User: The target is a polymerase beta nucleotidyltransferase domain-containing protein from Gammaproteobacteria, possibly just one domain of it.

Target sequence: MTTADSVSSLPANLLGPVRDVLASCPAVRRAVLFGSRALGTHRPNSDIDLCLDAPSLAFADYLKLAATLDELVAPYSLDLVLMHHIENPDFLAHIQRVGVTVYP

Starting minibinder, 81 residues: SRLEIIATGYDFLMETGARIYERMRREGVSPETLEAFLEEVREAAEEFLRKALGTRDILKIIRYIQAAVRRLFEFKREALQ

Computed backbone of the complex, before any changes:
């Protein structure tokens, strides 16, 4: 069985760079891929959906991080959400159930 | 809070626009392209505010910030290639 790179992982050339940027931000505990890439239903140009577990990350710093990552993964679109901004319990449960941890 | 998120997002968008403008200016981007970029910033900010003020969904507001900022980086990438 192909592992994390089968149907749910980041494009192979992006995983290292994305992890390096996340590592530069101590407030980020982990990053979880969700959405079509986590489910294996994505198209080649599908968005990259990431949820950050980062309760101490200031919102302004989150915006800087999101912009850095969005430019890094271009031409893919990045949807970067903070876990503590998720108020819908079904959405949170979905991420917890089907999410693929890509960082650390 | 919703309004704090919108205000911070707007400030970040404008700050990002200023940084990109200066980077392109320093790289010798034409005055015509720099002016087009300022219009792009204006349009992105207007669209962001319109969409963000029209919803109470925090995640949508955040996604609108990201989309607006992405427009600016896409412009920069094309101008500097």
């Amino acid at each position: 069985m192909t592992t994390a790179d089968s149907v749910s992982s980041l494009p192979a050339n992006l995983l290292g760079p994305v992890r390096d940027v996340l590592a530069s931000c101590p407030a980020v505990r982990r990053a979880v891929l969700f959405g079509s890439r986590a489910l294996g239903t994505h198209r080649p140009n599908s968005d990259i959906d990431l949820c950050l577990d980062a309760p101490s990350l200031a919102f302004a710093d989150y915006l800087k991080l999101a912009a850095t990552l969005d430019e890094l993964v271009a031409p893919y679109s990045l949807d970067l959400v903070l876990m503590h901004h998720i108020e819908n319990p079904d959405f949170l449960a979905h991420i917890q159930r089907v999410g693929v941890t890509v960082y650390p | 809070s919703r309004l704090e998120i919108i205000a911070t997002g707007y400030d970040f968008l404008m700050e990002t626009g200023a940084r990109i403008y200066e980077r392109m200016r320093r790289e010798g981007v034409s005055p015509e392209t720099l002016e087009a970029f300022l219009e792009e910033v204006r349009e992105a900010a207007e669209e962001f505010l319109r969409k963000a003020l029209g919803t109470r969904d925090i995640l949508k507001i955040i996604r609108y910030i990201q989309a607006a900022v992405r427009r600016l980086f896409e412009f920069k990438r094309e101008a500097l290639q």

Where does the binder sit?

Reply: It covers a helical stretch of the target that runs from hydrophobic Phe59, Tyr62 and Leu63 to acidic Asp70 and Glu71. The site also takes in the strand from Leu78 to Val81, along with His85 and Phe91. The binder meets it with helices 1 and 3.

All the structures are computer models, and the effects on binding are predicted from them rather than measured. Each variant is compared with the template, meaning the best design so far.

User: What does changing binder Lys76 to Asn do?

Reply: The modelled interaction stays about the same. Lys76, on helix 3, forms a salt bridge with target Glu71, while Asn makes no lasting contact. That suggests the bridge is dispensable, though the template keeps Lys.

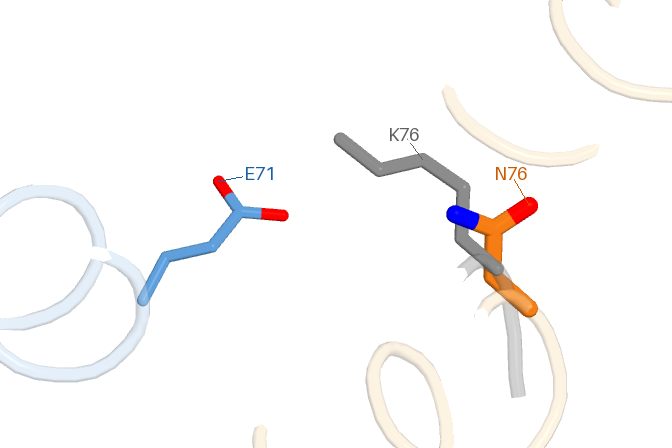
Lys76 to Asn is shown beside target Glu71, with the old side chain gray, the new one orange and the target blue. Throughout, dashed lines are the polar contacts of just the one model drawn; the discussion ignores those that don't recur across predictions.

User: And Ile65 to Arg, on the same helix?

Reply: This variant scores far below the template. Ile65 rests against target Phe59 and Leu63, and with Arg the binder cannot be placed reliably. A long, charged side chain probably suits that hydrophobic patch poorly.

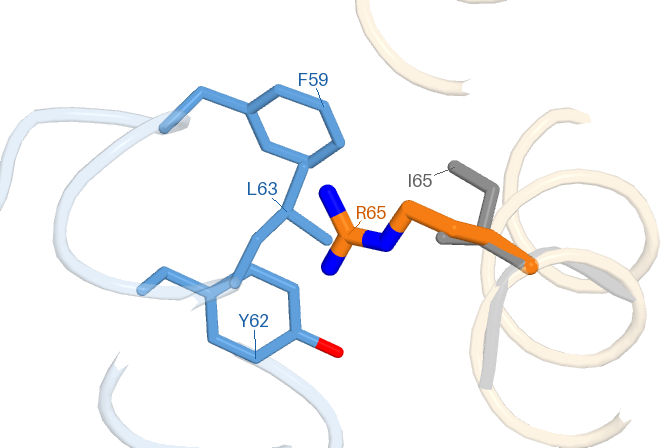
Ile65 to Arg is laid onto the template's pose near target Phe59, Tyr62 and Leu63.

User: How does Leu59 to Phe fare?

Reply: It is expected to hurt. Binder Leu59, on helix 3, nestles among target Val81, His85, Ile86 and Phe91, whereas Phe keeps only His85. Both are hydrophobic, so the likely difference is shape, with a flat ring unable to fit where the branched chain does.

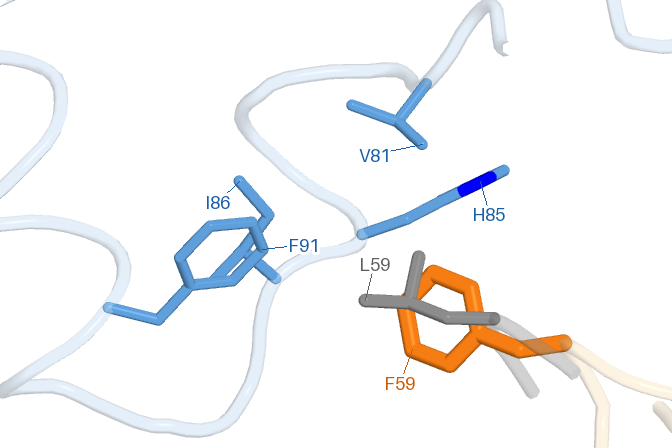
Leu59 to Phe appears with target Val81, His85, Ile86 and Phe91.

User: What about Arg70 to Glu?

Reply: The modelled interaction gets much weaker. Arg70, on helix 3, only grazes target Asp70 and Ser77, yet the Glu variant has no dependable binding position. Reversing the charge plausibly sets up repulsion with this acidic part of the target.

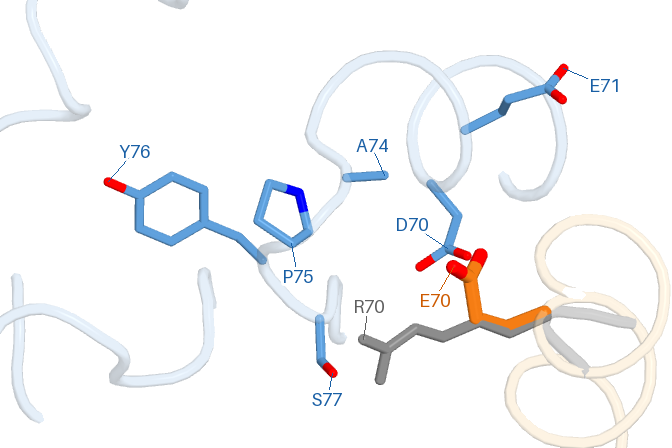
Arg70 to Glu is overlaid on the template's pose, with target residues including Asp70, Glu71 and Ser77.

User: On helix 1, what happens with Gly9 to Leu?

Reply: It scores far lower. Gly9 lies just within reach of target Phe59 and Leu63, and with Leu the binder's placement becomes uncertain. There may be too little room for a bulky side chain, even one that matches its neighbours' chemistry.

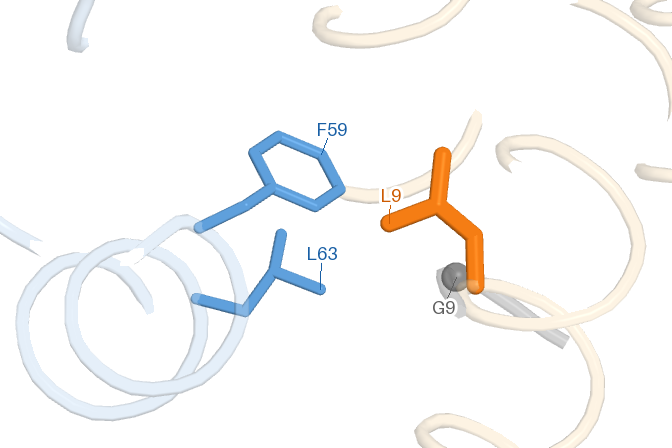
Gly9 to Leu is laid onto the template's pose beside target Phe59 and Leu63.

User: And Phe12 to Ile?

Reply: This mutation is expected to hurt badly. Phe12, on helix 1, lies against target Leu63, Lys64 and Ala67, while Ile yields no trustworthy arrangement of the complex. Being shorter and branched near the backbone, Ile probably cannot cover the same surface.

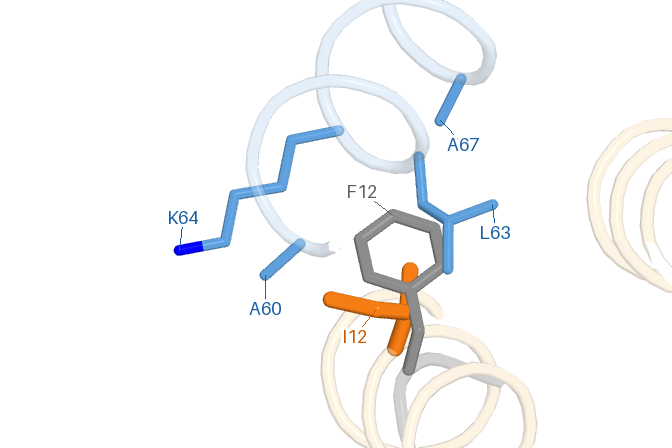
Phe12 to Ile is shown with target Ala60, Leu63, Lys64 and Ala67.

User: What does Phe12 to Arg give?

Reply: A much weaker modelled interaction. The ring that covers target Leu63, Lys64 and Ala67 is gone, and the binder has no well-defined position. Arg has reach, but its charge is probably unwelcome on a largely nonpolar surface beside a lysine.

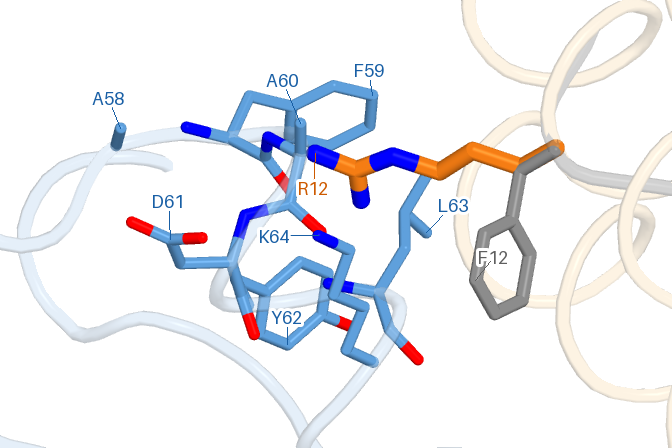
Phe12 to Arg is overlaid on the template's pose, with target residues including Phe59, Leu63 and Lys64.

User: How about Phe12 to Val?

Reply: It falls far below the template in the predictions. The complex is too uncertain to show what replaces the ring's contacts. Val is smaller still than Ile, so it would presumably leave the patch around target Leu63 underfilled.

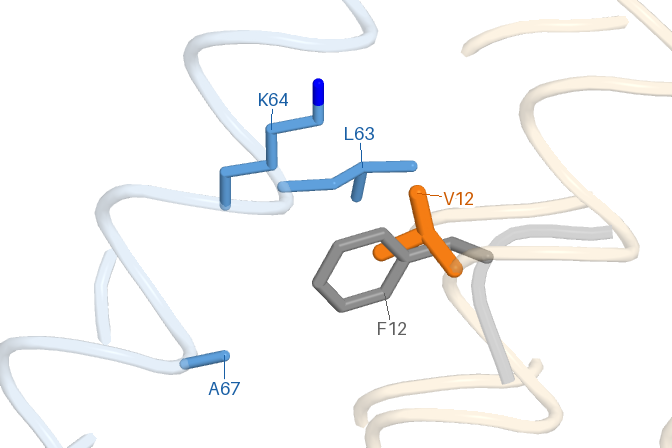
Phe12 to Val appears beside target Leu63, Lys64 and Ala67.

User: And Phe12 to Tyr?

Reply: That is also expected to hurt greatly, and it leaves the binder's placement unresolved. Tyr keeps the ring and adds only a hydroxyl. That group may lack room or a hydrogen-bond partner where Phe fits against the target helix.

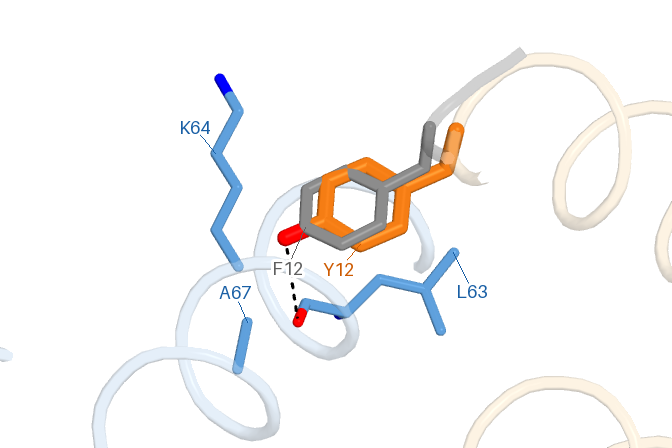
Phe12 to Tyr is drawn with target Leu63, Lys64 and Ala67.

User: What happens with Gly9 to Val?

Reply: The modelled interaction weakens sharply. Glycine's light contact with target Phe59 and Leu63 gives way to an unreliable complex. As with Leu, crowding is a reasonable guess, since Val branches right next to the backbone.

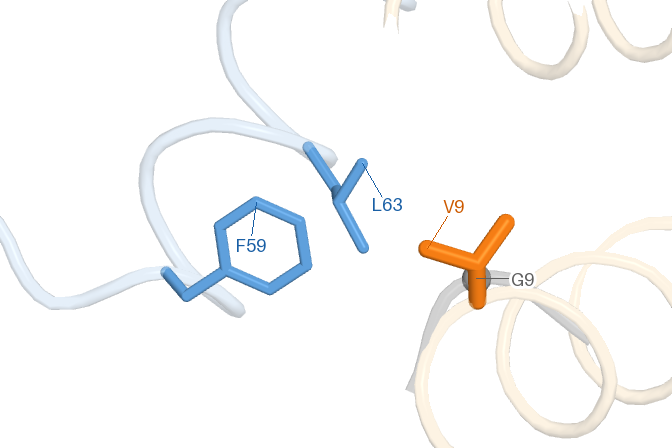
Gly9 to Val is shown next to target Phe59 and Leu63.

User: How does Lys76 to Leu compare?

Reply: It scores below the template. The salt bridge to target Glu71 disappears, and Leu finds no stable contact. Asn loses that bridge too without a clear cost, so the trouble may be a greasy side chain in a polar, exposed spot.

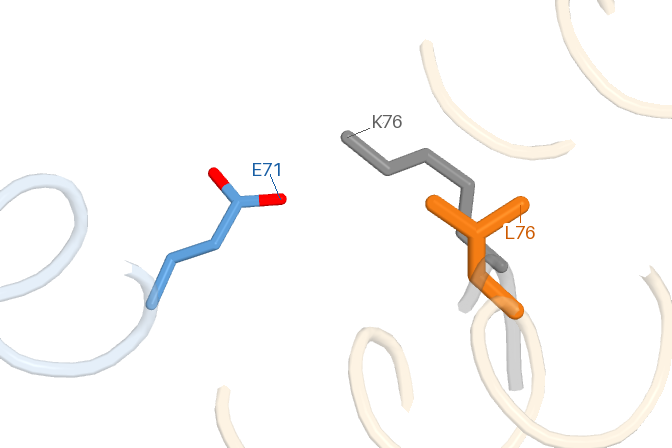
Lys76 to Leu appears with target Glu71.

User: And next door, Arg77 to Leu?

Reply: Predicted binding gets weaker. Arg77, near the end of helix 3, just brushes target Ala74, and with Leu the binder's position is in doubt. So faint a contact does not readily explain the loss.

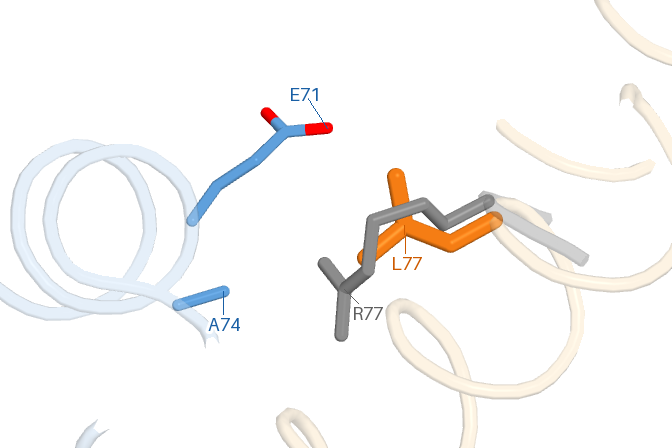
Arg77 to Leu is drawn near target Glu71 and Ala74.

User: What does Gly9 to Ser do?

Reply: It is expected to help, and this variant becomes the template. Like Gly, Ser only skims target Phe59 and Leu63, while binder Ile65 loses its contact with Phe59, so the contacts do not account for the gain. Ser may be small enough to fit where Leu and Val do not, while making the helix less flexible than Gly does.

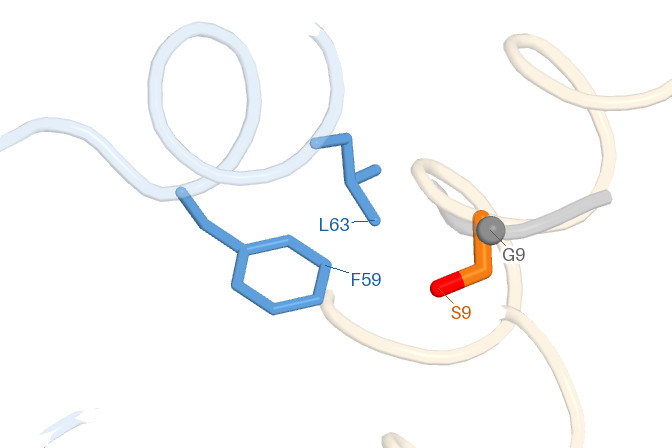
Gly9 to Ser is shown with target Phe59 and Leu63.

User: With Ser9 in place, what about Arg23 to Leu?

Reply: The variant scores about level with the template, so Arg stays. Neither side chain makes a sustained contact with the target from this helix 1 position, which fits the lack of effect.

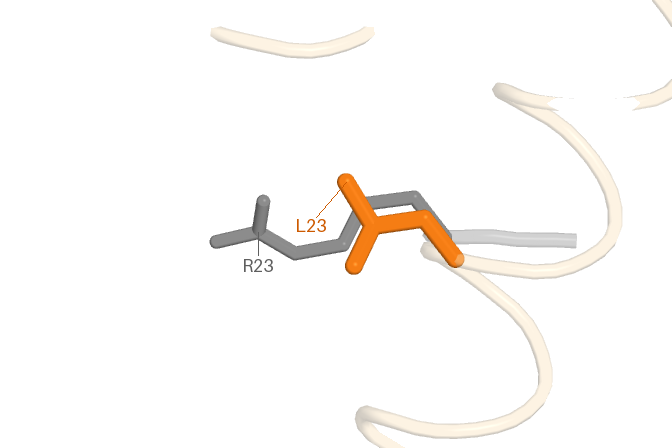
Arg23 to Leu is shown with no target residue close enough to draw.

User: And Glu35 to Arg, on helix 2?

Reply: The modelled interaction is essentially unchanged, and the mutation is not kept. Neither Glu nor Arg engages the target here. Elsewhere, binder Arg70 settles against target Asp70, without evident benefit.

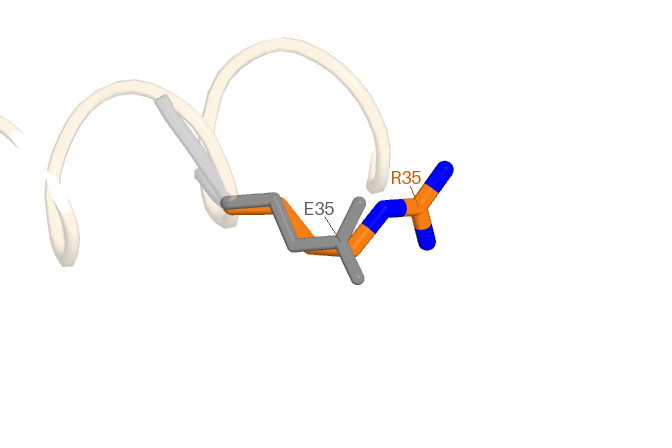
Glu35 to Arg appears with no target residue in drawing range.

User: How does Ile20 to Thr fare?

Reply: The modelled interaction gets much stronger, and Thr20 joins Ser9 in the template. This helix 1 position has no persistent target contact before or after. Binder Arg70 comes to rest against target Asp70, but that also happens with Glu35 to Arg, so the contacts leave the gain unexplained. A subtle change in how the binder's helices sit together is one possibility.

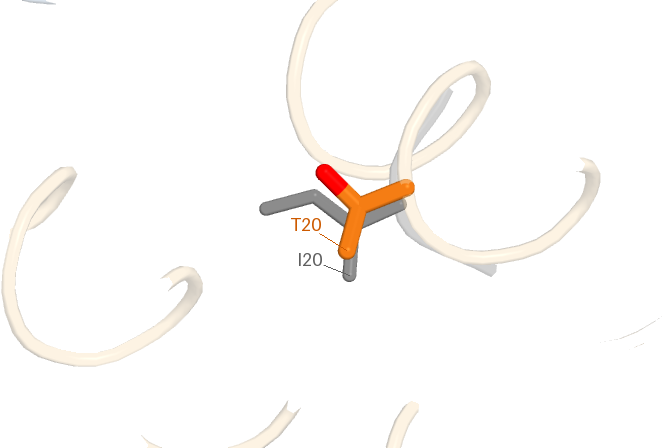
Ile20 to Thr is shown with no target residue near enough to include.

User: What about Ile62 to Ser, on helix 3?

Reply: It scores above the template and is carried forward. Binder Ile62 touches target Phe59 and Tyr62, while Ser keeps only Tyr62. Binder Gln66 gains contact with target Ala66, and binder Leu59 loses target His85 and Ile86. The smaller side chain may let helix 3 settle differently against the site, outweighing the lost packing.

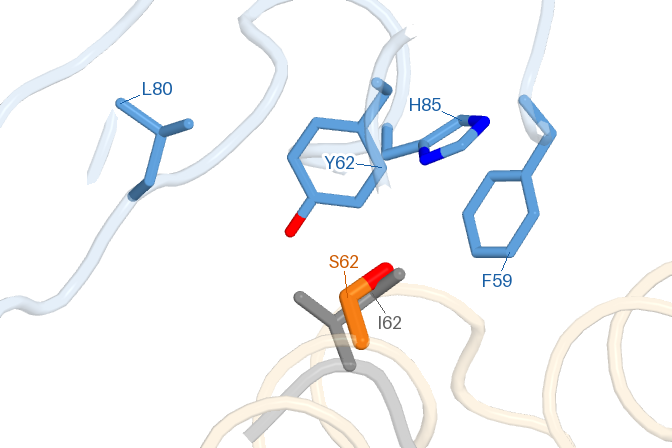
Ile62 to Ser appears among target Phe59, Tyr62, Leu80 and His85.

User: And Arg70 to Ile?

Reply: It is expected to hurt severely, so Arg stays. In this template, Arg70 forms a salt bridge with target Asp70, leans on Ser77 and hydrogen-bonds to the backbone of Leu78. Ile can make neither polar interaction, and the variant cannot be positioned with confidence. Together with the Glu result, this suggests a need for a long, positive hydrogen-bond donor.

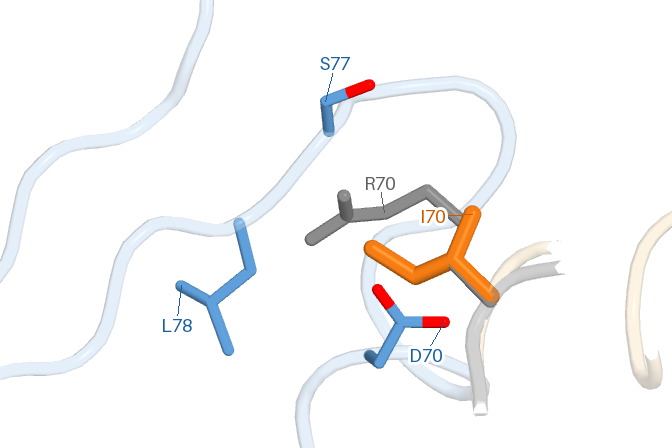
Arg70 to Ile is laid onto the template's pose beside target Asp70, Ser77 and Leu78.

User: Which design comes out best overall?

Reply: The one combining Gly9 to Ser, Ile20 to Thr and Ile62 to Ser. It scores far above the start, and its interface is predicted with confidence.

Its sequence: SRLEIIATSYDFLMETGARTYERMRREGVSPETLEAFLEEVREAAEEFLRKALGTRDILKISRYIQAAVRRLFEFKREALQ

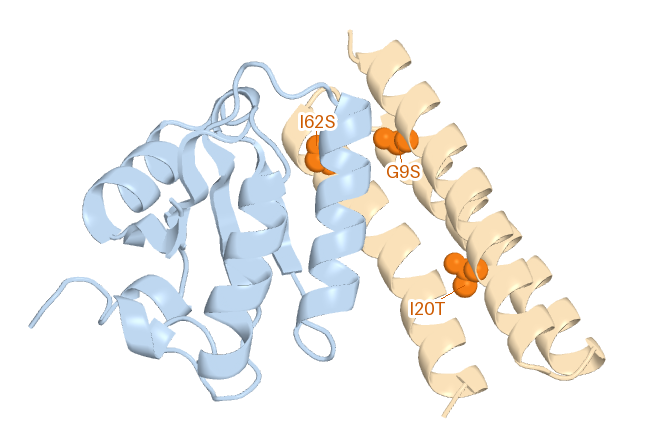
The whole final complex shows the target in pale blue and the binder in pale orange, with side chains that differ from the start as orange spheres.

User: What does this target want from a binder?

Reply: The predictions favor hydrophobic cover for the target helix around Phe59 and Leu63, supplied by binder Ile5, Thr8, Phe12 and Ile65. Position 12 prefers Phe to Ile, Val, Arg and even Tyr. Binder position 59 prefers Leu to Phe, facing target Val81 and Phe91.

They also favor polar partners for the target's strand and acidic residues. Binder Arg70 pairs with target Asp70 and the Leu78 backbone, and both replacements are very costly. Binder Arg63 bridges to target Asp79, and binder Gln66 hydrogen-bonds to target Tyr62 and the Leu80 backbone, though no variant tests either. Further along, binder Phe73, Lys76 and Arg77 meet target Ala67, Glu71 and Ala74, with Asn tolerated at 76.

Small Ser is favored at binder positions 9 and 62, and Thr at 20, although it lies outside the interface. The changes to avoid, by these predictions, are bulk at 9, Arg at 65, loss of Phe12 or Arg70, and Leu at 76 or 77.